The target is a cyclophilin TM1367-like domain-containing protein from Bacteroidota, and the sequence here may be just one domain of it. The binding site spans several strands and neighboring loops, mixing aromatic and aliphatic side chains with charged ones.

Target sequence: MMINIRFPRYRVEAELYDTPTGHALYDSLPITRNVIRWGDEIYFEVPVTSILEPGAKAEVQAGDLAYWPNMPAFCIFFGPTPVSRGAQPVAASPVNVVGRLKVLDLQQLKGIHEGENVTLERVS

The starting design is an 80-residue helical minibinder that meets this site with its second and third helices.

Starting sequence: SYLRMARRIKRLLKRAQRELEAGNREKAEELFMEAVRLYMYIKLKVHRGAVKDPEERRKVERYLREFERTMEKFFEALRQ

The two are predicted to dock like this:
């Protein structure tokens, strides 16, 4: 399932996986929020109730999209977080990996500041 | 309340510091990670406008800023 992640000065396509959480997210689009930063992670609340799925994990990959049930939040990982021990992104607790960015442009992503607008929308 | 939760961040970090000084690194990390999760939760709720009273919001934000200043430094100490 293809989506756009749109910021004021940057847009990237992403894929949501064919999982219960991925479908619930896709069915709830569009979503507009303000960005929160946590190292090389962007997160914001989503109106989606889901549970942790098989394979939920805290150690993820740059370019991963995730769902964190604690908020609940949608997470975009693009590098180390404050609790990473190296270059690998580490979430604060296990997340459902629900998708991936089609392109990992670190320069663009690192330039997105806390409080900026973000919109998740279907491609088609 | 959000203020009670914000004060808990500081208490968790103080407990984590005591455990680290006692050599209990696993327990210290556990307490620190609980503080991190609580911080991220409260920060998101504040951004969504959940703390209506301006005085309460300022106090909560002060606790969040205090934790932000120490989060990476404390985690570095855990990694020694």
């Amino acid at each position: 399932m293809m989506i756009n992640i749109r910021f004021p000065r940057y847009r990237v396509e992403a894929e949501l996986y064919d999982t219960p959480t991925g479908h619930a997210l896709y069915d709830s689009l569009p979503i507009t929020r303000n960005v929160i930063r946590w190292g090389d992670e962007i997160y914001f609340e989503v109106p989606v109730t889901s549970i942790l799925e098989p394979g939920a994990k805290a150690e993820v990959q740059a370019g991963d999209l995730a769902y964190w049930p604690n908020m609940p939040a949608f997470c975009i990982f693009f590098g180390p977080t404050p609790v990473s021990r190296g270059a690998q992104p580490v979430a604060a607790s296990p997340v459902n990996v629900v998708g991936r960015l089609k392109v990992l442009d670190l320069q663009q992503l690192k330039g997105i500041h806390e409080g900026e607008n973000v919109t998740l929308e279907r491609v088609s | 309340s959000y203020l009670r939760m914000a004060r808990r961040i500081k208490r968790l970090l103080k407990r984590a510091q005591r455990e680290l000084e006692a050599g209990n690194r696993e327990k210290a990390e556990e307490l620190f990670m609980e503080a991190v999760r609580l911080y991220m939760y409260i920060k998101l709720k504040v951004h969504r406008g959940a703390v209506k009273d301006p005085e309460e919001r300022r106090k909560v934000e002060r606790y969040l800023r205090e934790f932000e200043r120490t989060m990476e430094k404390f985690f570095e100490a855990l990694r020694q």

All structures and binding outcomes here are computed predictions, with no assay behind them. Each mutant is compared with the parent sequence, meaning the best design up to that point. Substitutions always refer to the binder.

## Mutant 1

Tyr41→Val and His47→Tyr both lie on helix 2. Tyr41 rests against target Met71, while His47 touches target Ile36 and hydrogen-bonds to Glu114. The modelled interface deteriorates, and the pair is dropped. Val41 reaches target Trp68 as well as Met71, and Tyr47 keeps the histidine's contacts, so nothing obvious explains the decline.

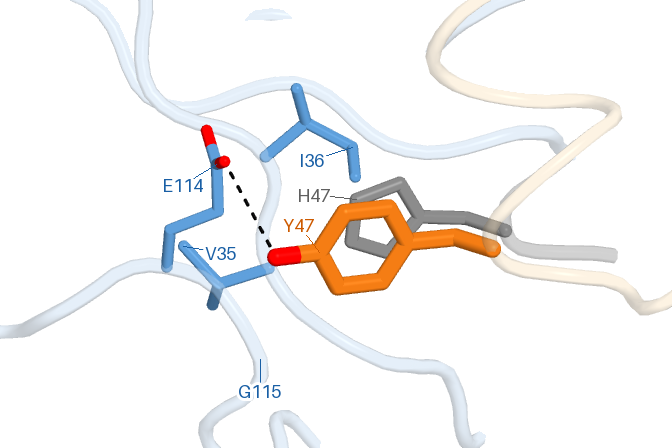
His47→Tyr near target Ile36 and Glu114, with the old side chain gray, the new one orange and target residues blue. The close-ups each come from a single predicted structure, whose polar contacts are dashed; some don't hold up in repeat predictions, and the text doesn't count them.

## Mutant 2

Arg37→Gln changes a helix 2 residue that lies against target Trp68 and Ala92 and hydrogen-bonds to the Ala92 backbone. Predicted binding is about the same, so the parent sequence stays. Glutamine preserves these contacts and adds target Ser93, suggesting that a neutral hydrogen-bond donor can stand in for the charged one.

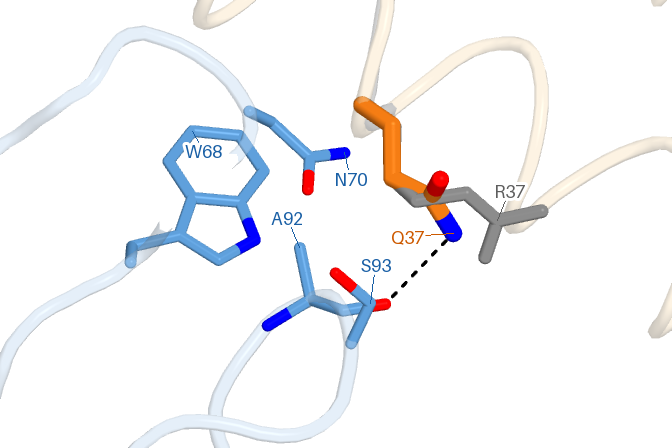
Arg37→Gln beside target Trp68, Ala92 and Ser93.

## Mutant 3

Met40→Trp alters the middle of helix 2, where methionine nestles among target Trp38, Tyr43 and Trp68 and its backbone hydrogen-bonds to Tyr43. By the model, this mutant is far less likely to bind, and it is rejected. It has no reliable placement on the target, probably because a rigid indole cannot fit where flexible methionine does.

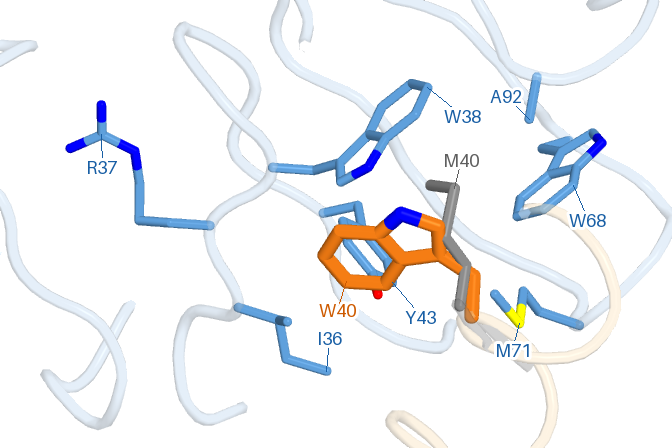
Met40→Trp, overlaid on the parent's pose, among target Trp38, Tyr43 and Trp68.

## Mutant 4

Leu44→Gln on helix 2 comes with Glu72→Trp on helix 3. Leu44 covers target Ile36, Tyr43, Phe44, Glu45 and Met71, and Glu72 touches target Pro82. The modelled interface deteriorates sharply, and neither is kept. Trp72 still meets the proline, but Gln44 loses both aromatic partners, and contacts with target Arg85 and Met71 disappear elsewhere. A polar amide on a largely hydrophobic patch is a plausible cause, though the tryptophan may contribute.

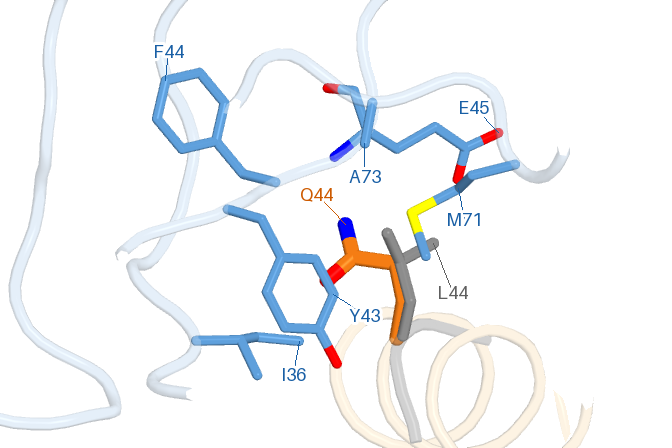
Leu44→Gln with target Ile36, Tyr43, Phe44 and Met71.

## Mutant 5

Met40→Gln, in the target's aromatic cluster, is paired with Arg79→Glu at the end of helix 3, where arginine leans on target Arg85 and hydrogen-bonds to its backbone. The result is less likely to bind, by the model, and is set aside. Gln40 keeps methionine's neighbors, and Glu79 trades the hydrogen bond for a salt bridge to target Arg85. The cost could come from burying an amide or from losing that backbone bond.

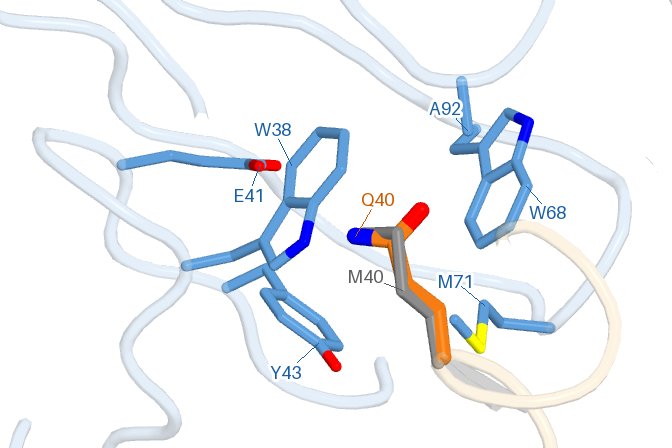
Met40→Gln among target Trp38, Tyr43 and Trp68.

## Mutant 6

This mutant combines Arg37→Tyr, Tyr39→His, Met40→Ala and Phe75→Asn. Arg37 and Met40 share target Trp68, Tyr39 only grazes target Trp38, and Phe75 on helix 3 covers target Val83 and Arg85. Predicted binding falls steeply, and the parent sequence stands. No dependable bound arrangement emerges. Stripping hydrophobic surface from positions 40 and 75 may be responsible, but the substitutions cannot be separated.

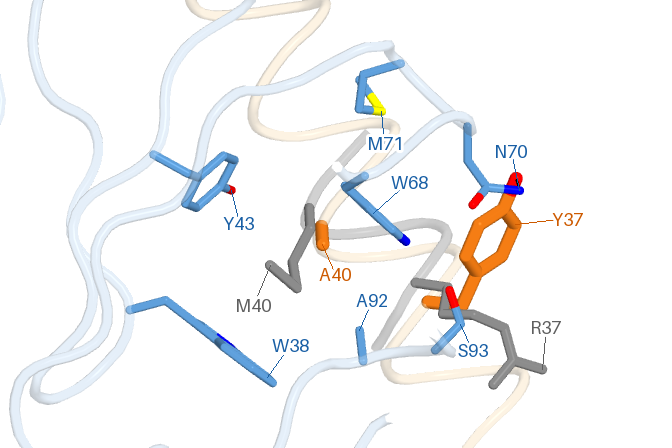
Met40→Ala and Arg37→Tyr near target Trp38, Tyr43, Trp68 and Ala92.

## Mutant 7

Tyr39→Leu, Tyr41→Asn, Lys43→Ile and His47→Ile all fall on helix 2. The tyrosines brush target Trp38 and contact target Met71, respectively. Lys43 and His47 both touch target Ile36 and engage Glu114, through a salt bridge and a hydrogen bond. The model finds this mutant much less likely to bind, so it is discarded. Its position on the target is uncertain, perhaps partly because Glu114 loses both polar partners at once.

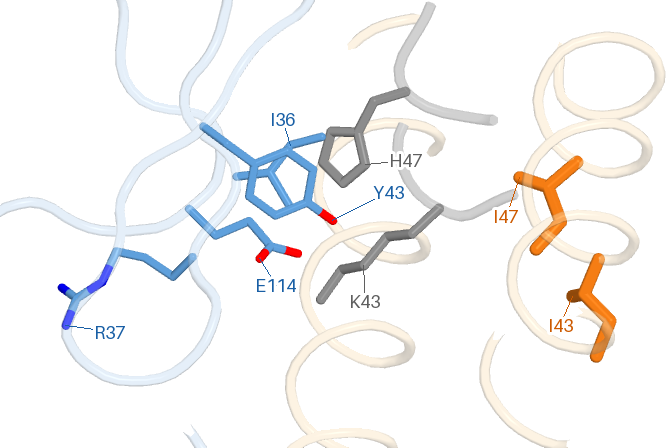
Lys43→Ile and His47→Ile, superposed on the parent's pose, near target Ile36 and Glu114.

## Mutant 8

The substitutions are Glu29→Gly, Leu44→Arg, Lys45→His and Arg48→Lys, again on helix 2. Glu29 pairs with target Arg85, and Leu44 fills the hydrophobic patch. Lys45 and Arg48 form salt bridges with target Glu45, with Arg48 also close to target Arg33. The modelled interface deteriorates badly, and none is retained. The model cannot dock the binder with confidence. A charge on the hydrophobic patch, disrupted salt bridges and a helix-weakening glycine are all possible causes.

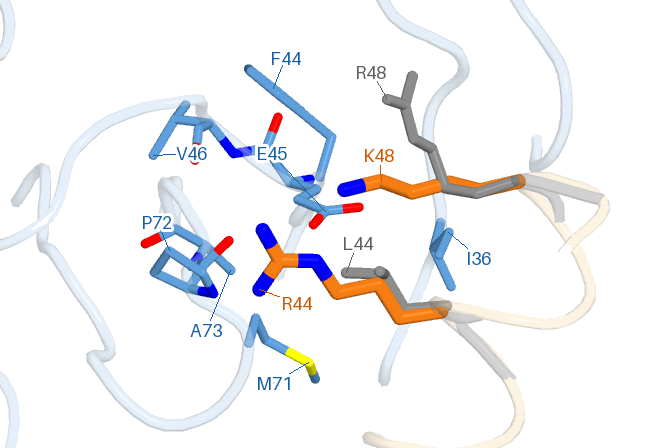
Leu44→Arg and Arg48→Lys, laid onto the parent's pose, by target Ile36, Phe44, Glu45 and Met71.

## Mutant 9

Leu44→Tyr and Arg48→Ser change the residue on the hydrophobic patch and the arginine between target Glu45 and Arg33. The modelled interface improves, and this becomes the parent sequence. Tyr44 keeps all of leucine's partners, while Ser48 makes no lasting contact and binder Met71 loses touch with target Trp38. The ring may cover the patch better, or removing repulsion from target Arg33 may outweigh the lost salt bridge.

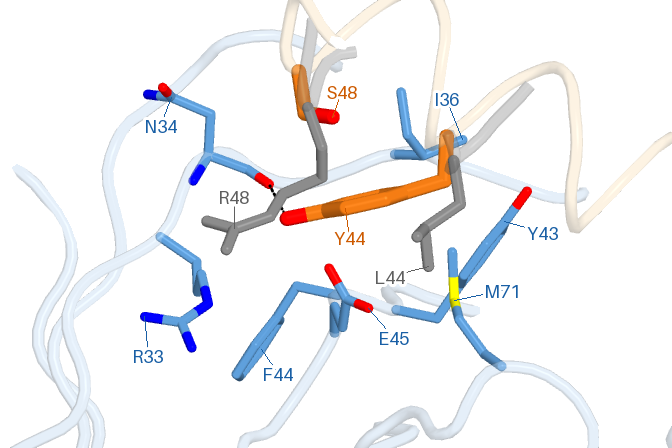
Leu44→Tyr and Arg48→Ser with target Arg33, Ile36, Tyr43, Phe44 and Glu45.

## Mutant 10

Lys43→Asp replaces the lysine that lies along target Ile36 and pairs with Glu114. Binding becomes far less likely, by the model, and lysine stays. Asp43 loses the Ile36 contact and puts a negative charge near the glutamate. Binder Tyr44 gains a hydrogen bond to the target Glu45 backbone, but the lost packing and reversed charge together appear to matter more.

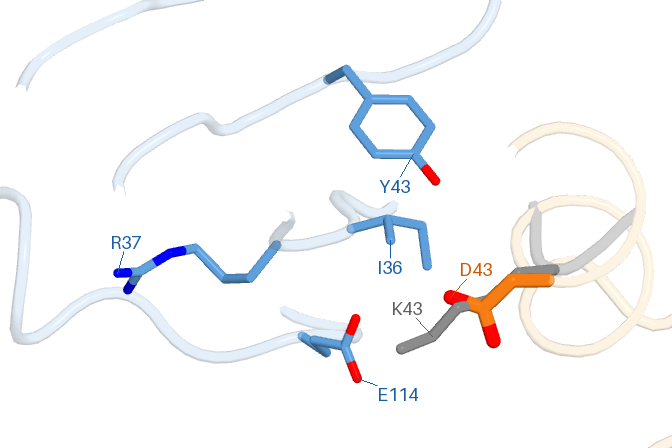
Lys43→Asp near target Ile36 and Glu114.

## Mutant 11

Glu72→Gln neutralizes a helix 3 residue that now only skims target Pro82. The modelled interface is essentially unchanged, as is the parent sequence. Glutamine makes the same marginal contact, so this charge seems to matter little.

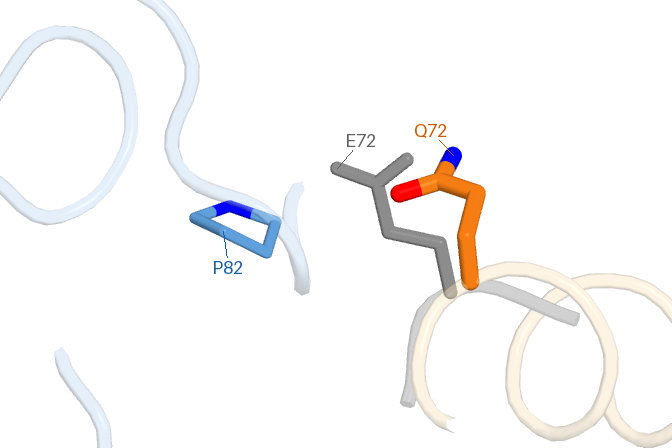
Glu72→Gln beside target Pro82.

## Mutant 12

Arg37→Phe replaces a side chain that now contacts target Trp68, Ala92 and Ser93 and bonds to the Ala92 backbone. The modelled interface deteriorates greatly, and the substitution is rejected. Phe37 touches target Trp68 and Asn70 but leaves Ala92 and Ser93. Since glutamine is tolerated, the missing hydrogen-bond donor or the ring's bulk is a likelier cause than the missing charge.

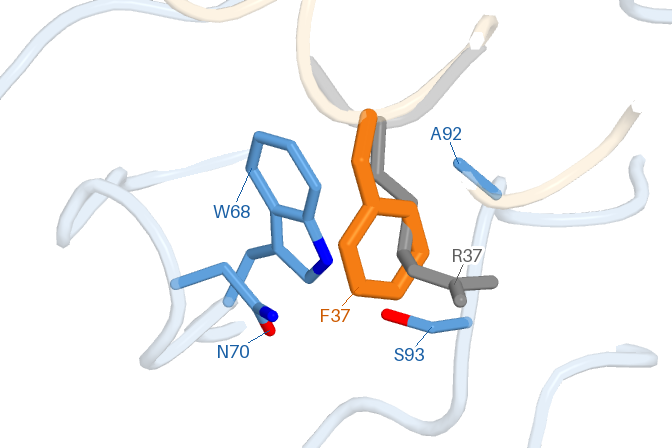
Arg37→Phe among target Trp68, Asn70, Ala92 and Ser93.

## Mutant 13

Phe32→Ser, Arg37→Met, Met40→Phe and Glu72→Gln are made together. Phe32 and Glu72 lightly contact target Val83 and Pro82, respectively, while Arg37 holds the target Ala92 backbone and Met40 occupies the aromatic cluster. The mutant is much less likely to bind, by the model, and is dropped. Ser32 loses contact, Gln72 stays peripheral, and Phe40 keeps the aromatics and adds target Ala92. Met37 shifts to target Trp68 and Asn70 without the backbone bond, echoing Phe37. That may explain part of the decline, although contacts also rearrange further along helix 2.

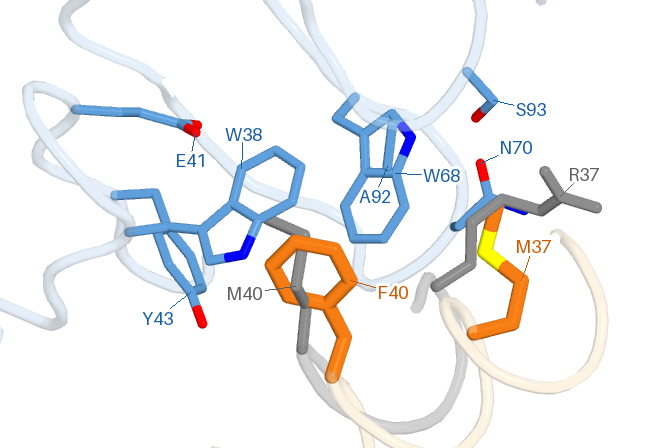
Met40→Phe and Arg37→Met with target Trp38, Tyr43, Trp68, Asn70 and Ala92.

## Mutant 14

His47→Met acts near the end of helix 2, where histidine now touches target Ile36 and Gly115 without a hydrogen bond. The model rates this mutant more likely to bind, making it the new parent sequence. Met47 lies along target Asn34, Val35 and Ile36. A flexible nonpolar chain probably follows this strand better than a ring does.

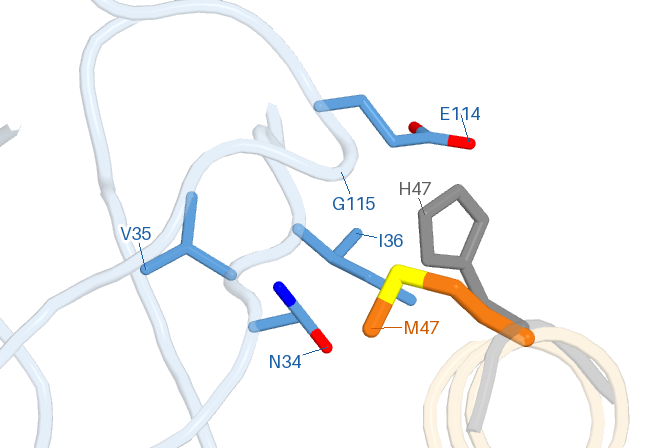
His47→Met near target Asn34, Val35, Ile36 and Gly115.

## Mutant 15

Arg25→Lys, Arg37→Gln, Ala50→Lys and Phe75→Ile come together. Arg25 and the loop residue Ala50 have no steady partners, Arg37 bonds to the target Ala92 backbone, and Phe75 covers target Val83 and Arg85. The modelled interface improves, and all four enter the parent sequence.

Neither lysine engages the target. Gln37 keeps arginine's contacts and adds a hydrogen bond to target Asn70, while Ile75 touches only target Val83. Binder Arg79 gains bonds to the backbone of target Val83 and Ser84, though binder Glu29 loses its salt bridge. The smaller isoleucine may let Arg79 approach the loop. Arg37→Gln alone made little difference on an earlier parent, so credit remains unassigned.

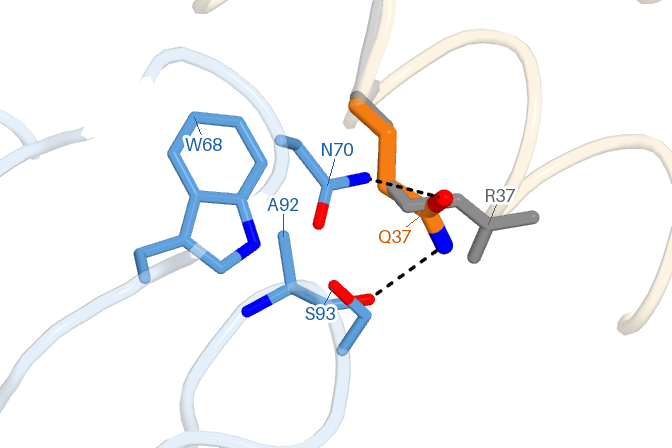
Arg37→Gln with target Trp68, Asn70, Ala92 and Ser93.

## Mutant 16

Lys43→Glu and Arg79→Trp replace the salt-bridge partner of target Glu114 and the arginine that bonds to the target Val83 and Ser84 backbone near Arg85. Predicted binding holds about level, and the parent sequence is retained. Glu43 faces the like-charged Glu114 but, unlike aspartate, still reaches target Ile36, which may explain the milder result. Compensation is also possible: Trp79 covers target Val83 and Arg85 without charge repulsion, binder Glu29 regains its salt bridge, and binder Met47 gains contact with target Glu114.

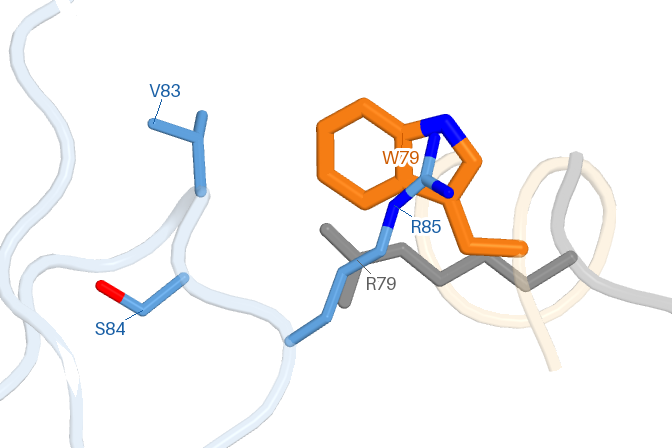
Arg79→Trp against target Val83, Ser84 and Arg85.

## What the predictions favor

The best design overall is mutant 15, which carries Arg25→Lys, Arg37→Gln, Leu44→Tyr, His47→Met, Arg48→Ser, Ala50→Lys and Phe75→Ile. It has a confidently modelled interface and is predicted to be far more likely to bind than the start.

Final sequence: SYLRMARRIKRLLKRAQRELEAGNKEKAEELFMEAVQLYMYIKYKVMSGKVKDPEERRKVERYLREFERTMEKFIEALRQ

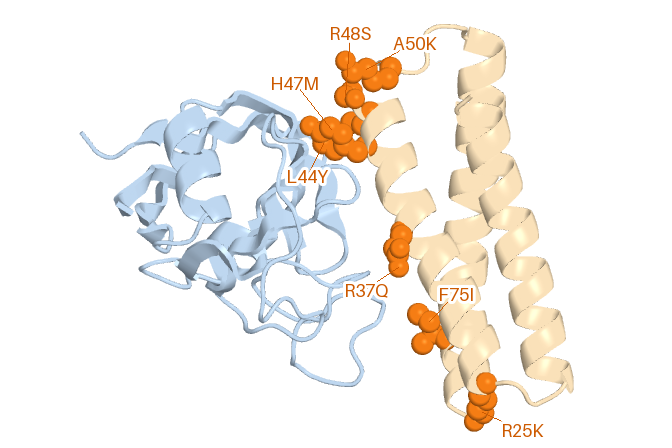
The final complex, with the target pale blue, the binder pale orange and side chains that differ from the start as orange spheres.

Helix 2 carries most of the interface. The predictions favor flexible, nonpolar methionine at binder position 40, among target Trp38, Tyr43 and Trp68, and at 47, along target Asn34 to Ile36. Position 44 suits a large, mostly hydrophobic side chain. Tyrosine, introduced together with Ser48, covers the patch and in the final model hydrogen-bonds to the target Asn34 backbone.

Binder position 37 favors a long hydrogen-bond donor, glutamine or arginine, for the target Ala92 backbone. Position 43 appears to need enough length to reach target Ile36, with lysine also pairing with Glu114. On helix 3, Ile75 and Arg79 hold the target loop around Val83, while position 72 accepts glutamate or glutamine.

The clearest things to avoid in the binder, by the model, are tryptophan at 40, phenylalanine at 37 and aspartate at 43, each very damaging alone. Glutamine or alanine at 40, glutamine or arginine at 44, and methionine or tyrosine at 37 are also suspect, though they appear only in combination with other substitutions.